Biochemist: How does this 90-residue minibinder sit on its target, the Nocardia 2Fe-2S ferredoxin YfaE?

Target: MTDSPALRVELRRSGTTVTVLPAHTVLEALENQGIEVASLCRAGLCGSCEVTVLGAEFESTEPPEAIVSRPGGCAIRLCVATTGTLTRLVLDL

Starting design: SSAALRRKLKKLKWVVLVYIDKKSGKKGSLMHPARLKSDDTIIVTDANGNPYEVVFDGGVAGSEADVAVAIKRVFSGLEIVDVKFMYANN

This is the structural model for those sequences.
């Protein structure tokens, strides 16, 4: 149940929850679960792996660097996002 | 002044609730979307999509600290030790 520090990622549109272990990026964890993150930066498009963040929990007083503020809200770059201090992430996927 | 806080809160996008995690005794943070609803109310939406109306004393005639107090009152189930406001860039 409450294992070692791991990031829980909830995909709002699909209703799926994925656990990301410290050795993996969020993108890798989604791919390992067979979740196709279509139109992401796999084509080498810089910044194309940004996904809208609907909520986050983290074990620090500052948001992780992977979470960026945009005029329309906050986003996260999946290809470089790791557990770090994150414990929960809710994505608009 | 009332106009200054109103302008600031119109740019509000997120709040970060810094709390003491009872399980670990360490600080944790929750990041929730937030927006100004009216001159005395913001809406804070939790990760499950539930909206919370946060009515702050003095409205826009008060200060950001008054908004933080109101947030702590609404989310009183957490031992909140700090509230950070994240605004749009412009």
């Amino acid at each position: 149940m409450t294992d070692s520090p791991a990031l829980r990622v909830e995909l709002r549109r699909s209703g799926t929850t994925v656990t990301v272990l410290p050795a993996h990026t969020v993108l890798e964890a989604l791919e390992n679960q067979g979740i196709e993150v279509a139109s992401l930066c796999r084509a080498g498009l810089c910044g194309s792996c940004e996904v809208t963040v609907l909520g986050a929990e983290f074990e620090s007083t500052e948001p992780p660097e992977a979470i960026v503020s945009r005029p329309g809200g906050c986003a996260i770059r999946l290809c470089v996002a790791t557990t770090g201090t994150l414990t929960r992430l809710v994505l608009d996927l | 002044s009332s106009a200054a806080l109103r302008r600031k809160l119109k740019k509000l996008k997120w709040v970060v609730l810094v709390y003491i995690d009872k399980k670990s005794g360490k600080k944790g943070s929750l990041m929730h979307p937030a927006r100004l609803k009216s001159d005395d109310t913001i809406i804070v939406t939790d990760a499950n999509g539930n909206p919370y109306e946060v009515v702050f004393d003095g409205g826009v005639a008060g200060s950001e600290a008054d908004v933080a107090v109101a947030i702590k009152r609404v989310f009183s189930g957490l031992e909140i030790v700090d509230v950070k406001f994240m605004y749009a860039n412009n």

Structural biologist: Its second strand pairs with a target strand, binder Ser29 and Met31 making backbone hydrogen bonds to target Phe58 and Ala56. Alongside, binder Trp14, Val16 and Val18 rest on target Cys74, Phe58 and Thr61, respectively. All structures and outcomes here are computed, not measured. Each variant is compared with the template, the best design so far.

Biochemist: What does Lys13Tyr do?

Structural biologist: Predicted binding is about the same. The lysine grazes target Pro71, while the tyrosine lies against target Gly73 with no evident benefit.

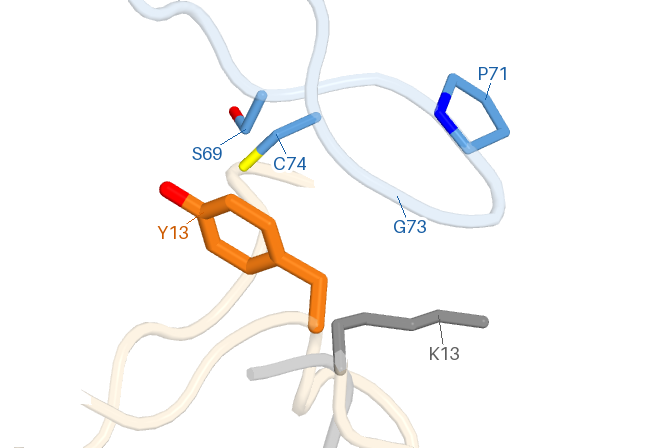
Lys13Tyr near target Pro71 and Gly73, with the old side chain gray, the new one orange and target residues blue. Dashes in these pictures mark polar contacts in a single prediction; the discussion ignores those that don't recur across predictions.

Biochemist: And Ser29Arg + Asn48Asp?

Structural biologist: A predicted loss. In the template, Ser29 hydrogen-bonds to the backbone of target Ser60, and Asn48 to target Arg88. The variant cannot be placed reliably, so crowding by the long arginine is only a guess.

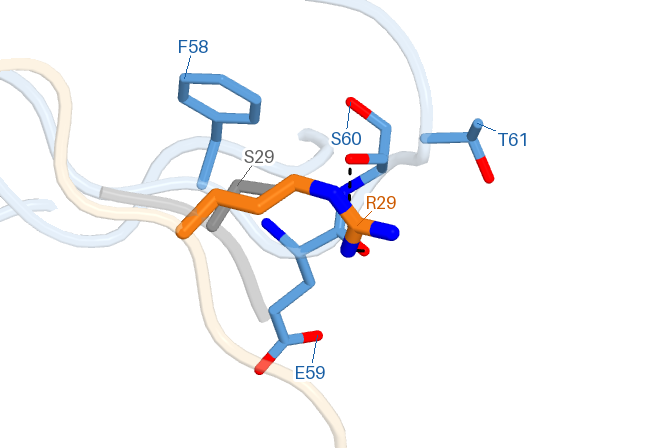
Ser29Arg beside target Phe58 and Ser60.

Biochemist: What about Met31Leu?

Structural biologist: A large predicted gain, making this the template. Leucine keeps the backbone bond to target Ala56 and the packing on Ala56, Ile67 and Cys74, though it leaves Phe58. Its branched, less flexible side chain may fit this hydrophobic patch better.

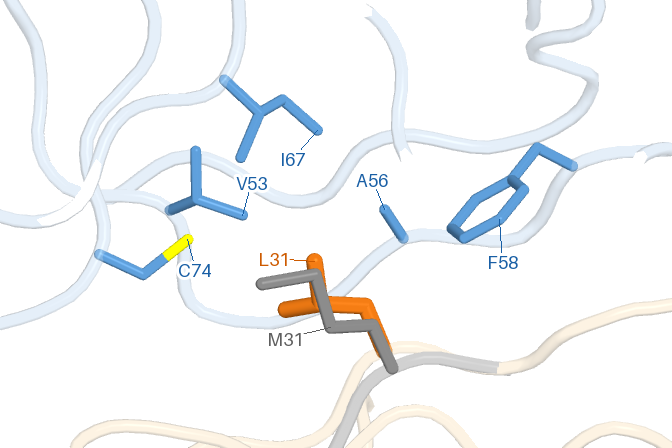
Met31Leu among target Ala56, Phe58, Ile67 and Cys74.

Biochemist: How does Asn48Asp fare alone?

Structural biologist: The predicted effect is neutral. A hydrogen bond to target Arg88 becomes a salt bridge, but repulsion from nearby target Glu10 may cancel the benefit.

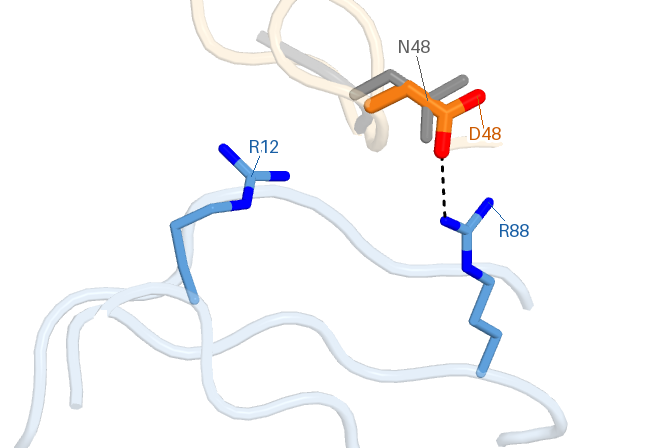
Asn48Asp near target Arg12 and Arg88.

Biochemist: And Lys27Gln + Leu31Gln?

Structural biologist: Predicted binding is far weaker, with no dependable placement. Lys27 only skims the target, so I suspect the polar amide replacing Leu31 in the hydrophobic patch, although neither replacement is isolated.

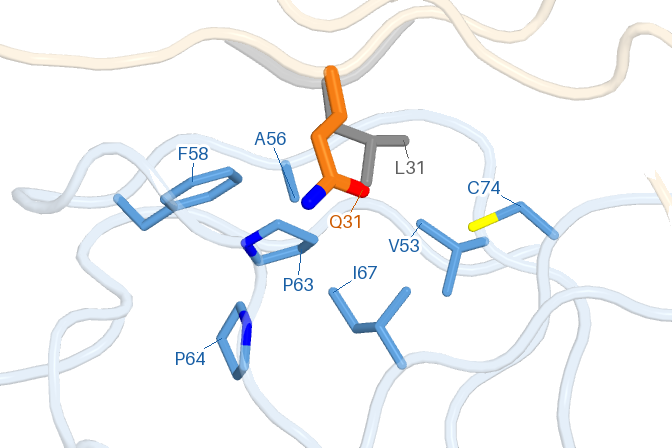
Leu31Gln, laid onto the template's pose, near target Ala56, Ile67 and Cys74.

Biochemist: What of Ser29Thr + Leu31Phe + Ala47Ser?

Structural biologist: It is far inferior by the score, and its position is uncertain. Enlarging both Ser29 and Leu31 might disturb the strand pairing, but Ala47, whose backbone bonds to target Arg12, changes too.

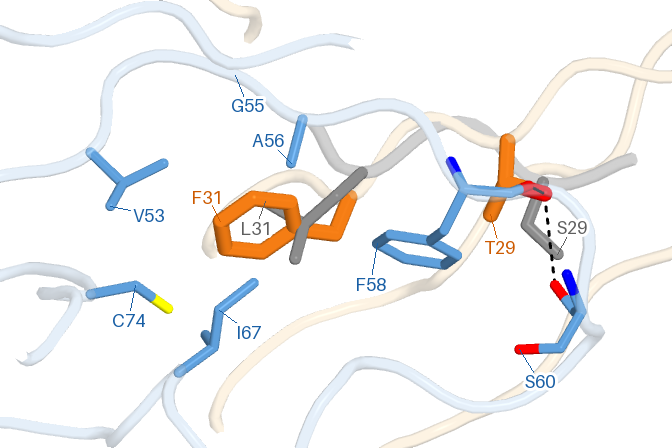
Leu31Phe and Ser29Thr near target Ala56, Phe58 and Ser60.

Biochemist: What happens with Lys13Thr + Gly28Arg + Tyr87Asn?

Structural biologist: Predicted binding is stronger, and all three enter the template. Thr13 trades lysine's contacts with target Pro71 for a hydrogen bond to Ser69 and packing on Gly73. Where glycine offers almost nothing, Arg28 forms salt bridges with target Glu57 and Glu59 and a hydrogen bond to target Thr87. Binder Asn87 keeps the backbone bond to target Ser69. The charge pairing looks favorable, but credit belongs to the set.

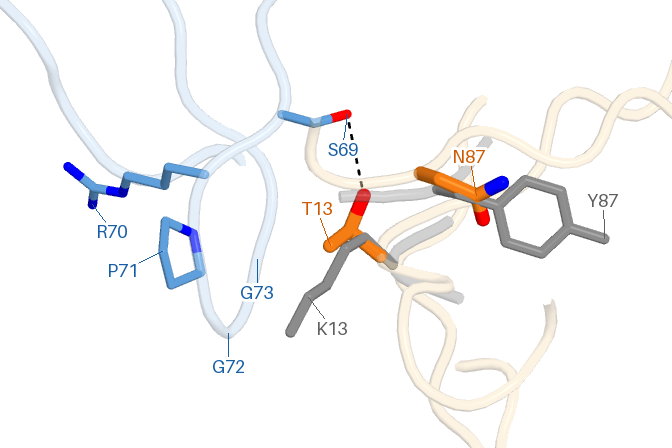
Lys13Thr and Tyr87Asn near target Ser69, Pro71 and Gly73.

Biochemist: And Trp14Ala + Ala88Asp?

Structural biologist: The predicted effect is positive, so both carry forward. Ala14 gives up tryptophan's contacts with target Pro63, Ile67 and Ser69, retaining Cys74. Binder Met86 now reaches target Pro63 and Cys74, perhaps using the vacated room. Asp88 rests against target Arg70 and Pro71, which alanine only brushes. Either replacement could be responsible.

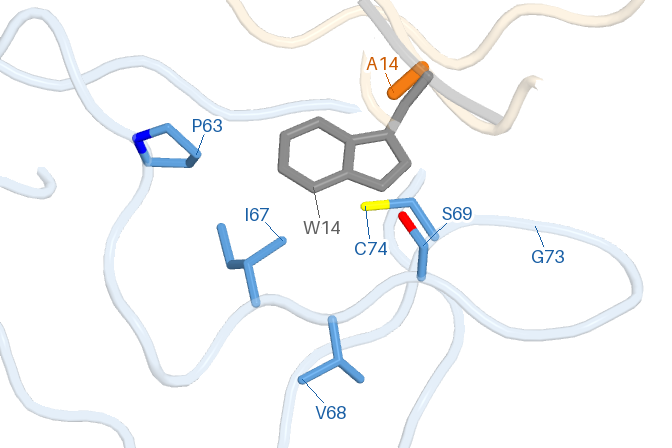
Trp14Ala among target Pro63, Ile67, Ser69 and Cys74.

Biochemist: What does Met86Gln do?

Structural biologist: It ties with the template by the score. Glutamine loses the packing on target Pro63 and Cys74, and binder Ala14 and Leu31 shed contacts too. The contacts do not explain this tolerance.

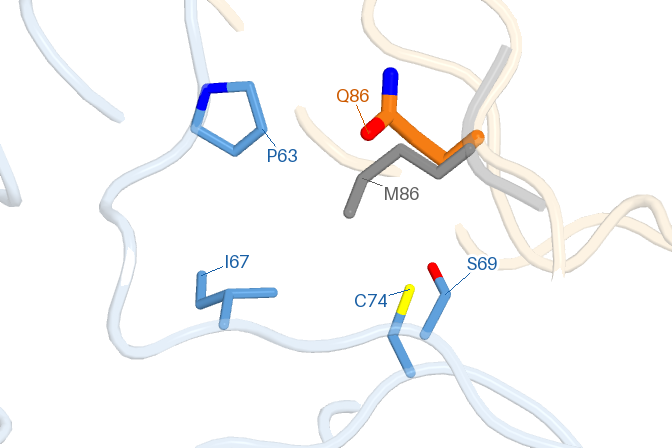
Met86Gln near target Pro63 and Cys74.

Biochemist: And Lys27Leu?

Structural biologist: Predicted binding hardly moves. Leucine loosens lysine's contact with target Thr61, suggesting that it contributes little.

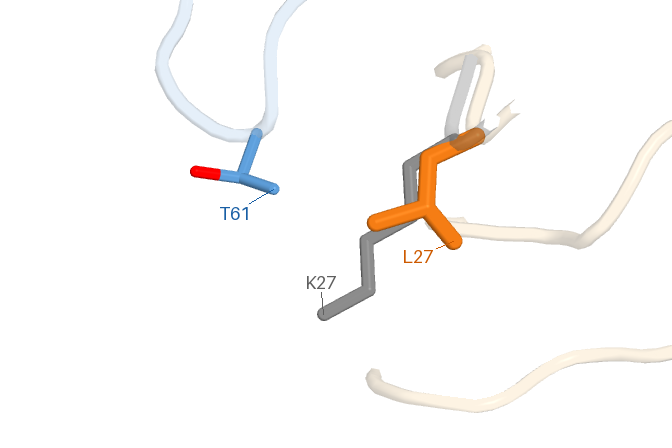
Lys27Leu beside target Thr61.

Biochemist: How about Gly49Asp?

Structural biologist: It is expected neither to help nor to hurt. Like glycine, aspartate only grazes target Arg12, forming no salt bridge despite the opposite charge.

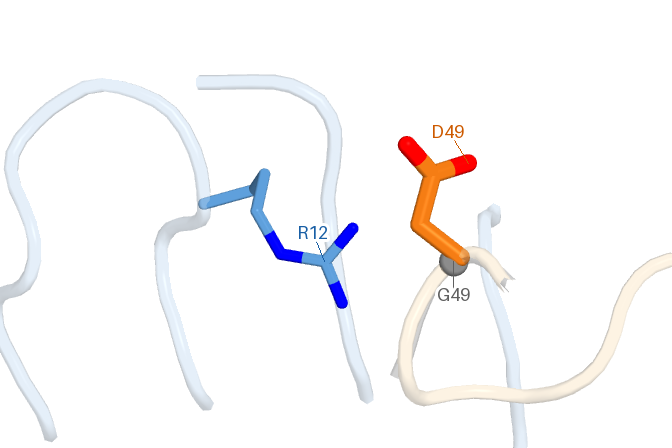
Gly49Asp near target Arg12.

Biochemist: What about Arg28His + Asp88Leu?

Structural biologist: No appreciable predicted change. His28 touches target Glu59 but loses the salt bridges, while Leu88 adds packing on target Ser69. The effects may offset each other, or both may be small.

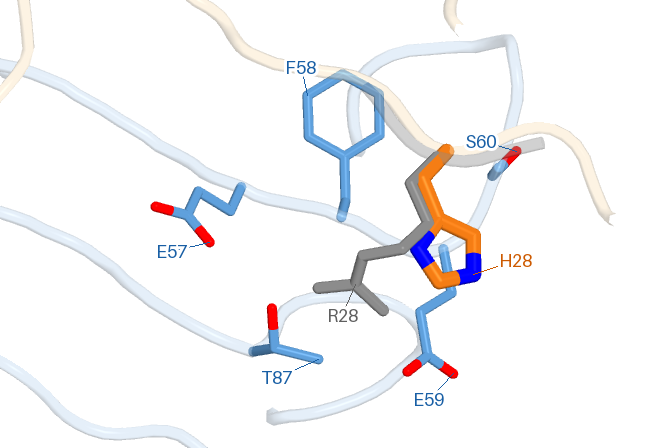
Arg28His near target Glu57, Glu59 and Thr87.

Biochemist: And Lys27Arg + Ser29Glu + Met86Ala?

Structural biologist: A large predicted loss. Arg27 and Glu29 both hydrogen-bond to target Ser60, but Ala86 loses methionine's packing and binder Val16 leaves target Phe58. Since Met86Gln loses that packing harmlessly, a larger, charged residue at 29 beside an acidic target stretch is a plausible but unproven cause.

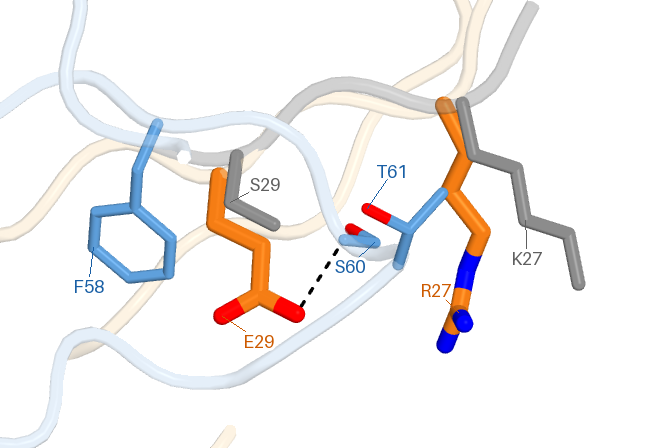
Ser29Glu and Lys27Arg beside target Phe58, Ser60 and Thr61.

Biochemist: How does Ser29Ile + Ala47Ile + Gly49His compare?

Structural biologist: It is expected to hurt greatly. Ile47 gains packing around target Ala56 and Val90, and His49 bonds to target Arg12. However, Ile29 lacks serine's bond to target Ser60, and binder Val16 and Val18 lose their hold on target Phe58 and Thr61. The added bulk may pry the central interface apart.

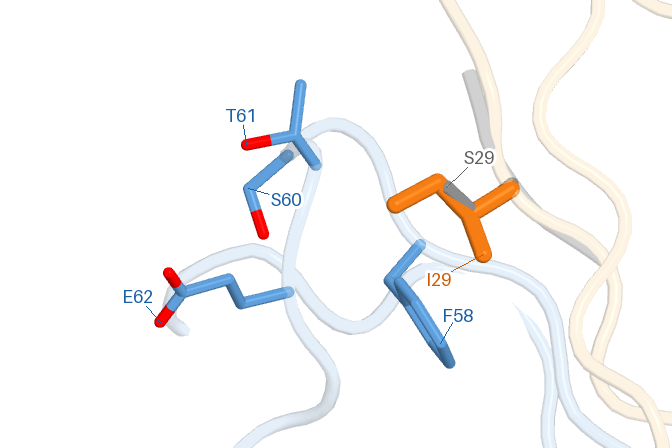
Ser29Ile near target Phe58, Ser60, Thr61 and Glu62.

Biochemist: And Thr13Asn + Pro33Arg + Asp88Ala?

Structural biologist: The predicted effect is negligible. Asn13 keeps the bond to target Ser69 and adds one to the backbone of Arg70, a residue that binder Ala88 no longer packs against. Arg33 still rests on target Leu54 but approaches the like-charged Arg12. These changes may balance.

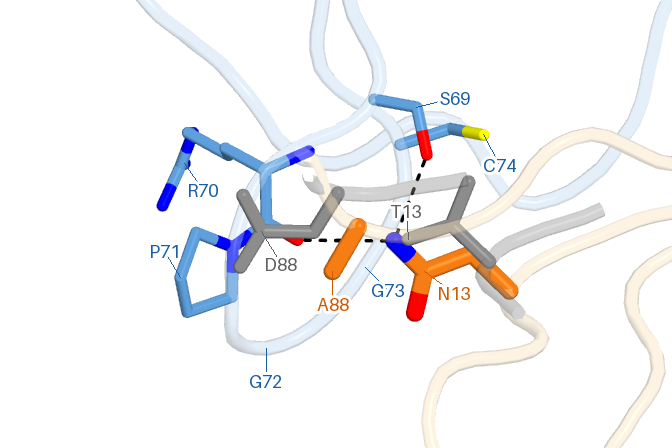
Thr13Asn and Asp88Ala near target Ser69, Arg70 and Pro71.

Biochemist: What does Pro33Ile + Gly49Tyr do?

Structural biologist: Predicted binding stays level. Ile33 adds contact with target Cys74, and Tyr49 covers target Arg12, Leu54 and Val90. Binder Ala14 and Leu31 lose Cys74, however, and binder Ala47 loses its bond to Arg12, so contact seems merely redistributed.

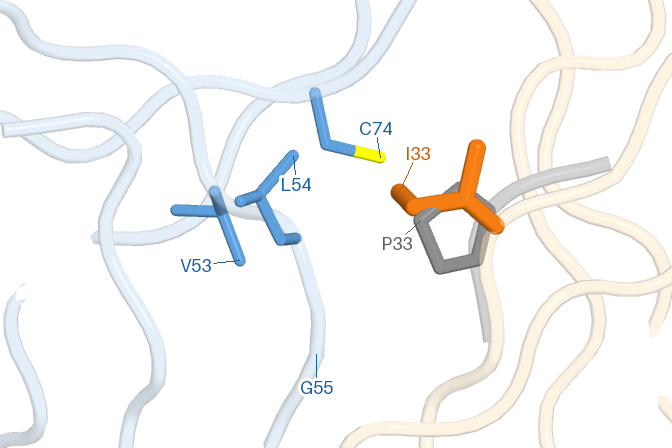
Pro33Ile near target Leu54 and Cys74.

Biochemist: And Ser29Ala + Leu31Phe + Asn48Tyr?

Structural biologist: The predicted effect is negative. Strand pairing survives, but Ala29 has no hydroxyl for target Ser60. Phe31 spreads onto target Val53 and Gly55, while binder Ala14 and Met86 lose target Cys74. Position 48 stays peripheral. The missing hydroxyl or the larger ring could be responsible.

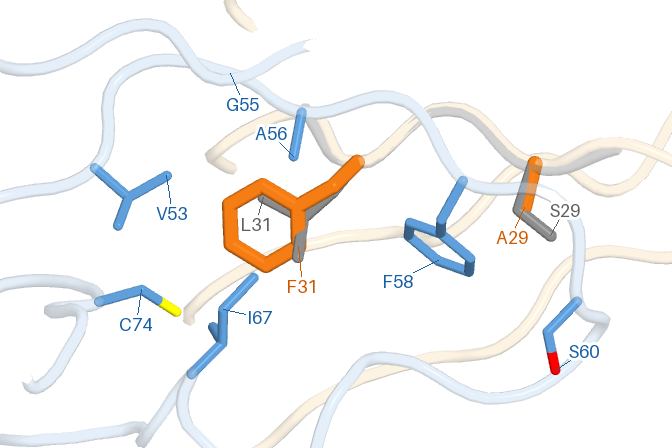
Leu31Phe and Ser29Ala near target Val53, Phe58, Ser60 and Cys74.

Biochemist: Which design is best overall?

Structural biologist: The template carrying Lys13Thr + Trp14Ala + Gly28Arg + Met31Leu + Tyr87Asn + Ala88Asp. It is far superior to the start by the score, with a confidently predicted interface.

Its sequence: SSAALRRKLKKLTAVVLVYIDKKSGKKRSLLHPARLKSDDTIIVTDANGNPYEVVFDGGVAGSEADVAVAIKRVFSGLEIVDVKFMNDNN

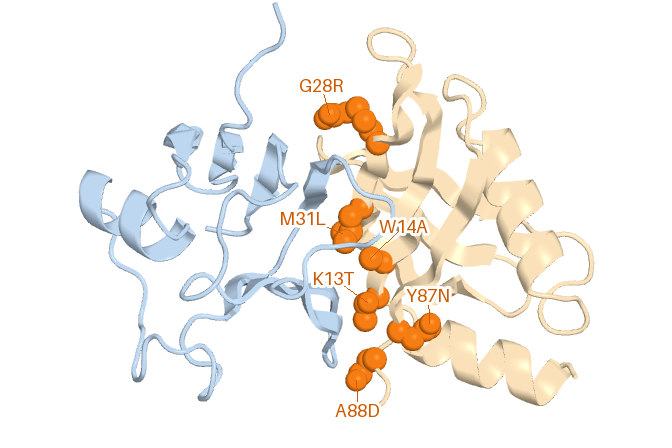
The whole final complex, with the target pale blue, the binder pale orange and side chains that differ from the start as orange spheres.

Biochemist: So what does this target want from a binder?

Structural biologist: The predictions favor a strand paired with target Ala56 and Phe58, supported by binder Val16 and Val18. The clearest preference is leucine at binder position 31, against target Ala56, Ile67 and Cys74. At 29 they favor keeping serine, small and able to bond to the backbone of target Ser60.

Around that core, the favored combinations put a hydrogen-bonding residue at 13 for target Ser69, arginine at 28 facing target Glu57 and Glu59, and alanine at 14 with aspartate at 88. Binder positions 27, 48, 49 and 86 tolerate the single replacements tried, and 28, 33 and 88 tolerate change in combination.

The predictions argue against replacing Ser29 or putting glutamine or phenylalanine at 31: every such variant loses ground, though each carries other replacements too. Extra contacts at the rim bring no predicted gain when the central packing loosens.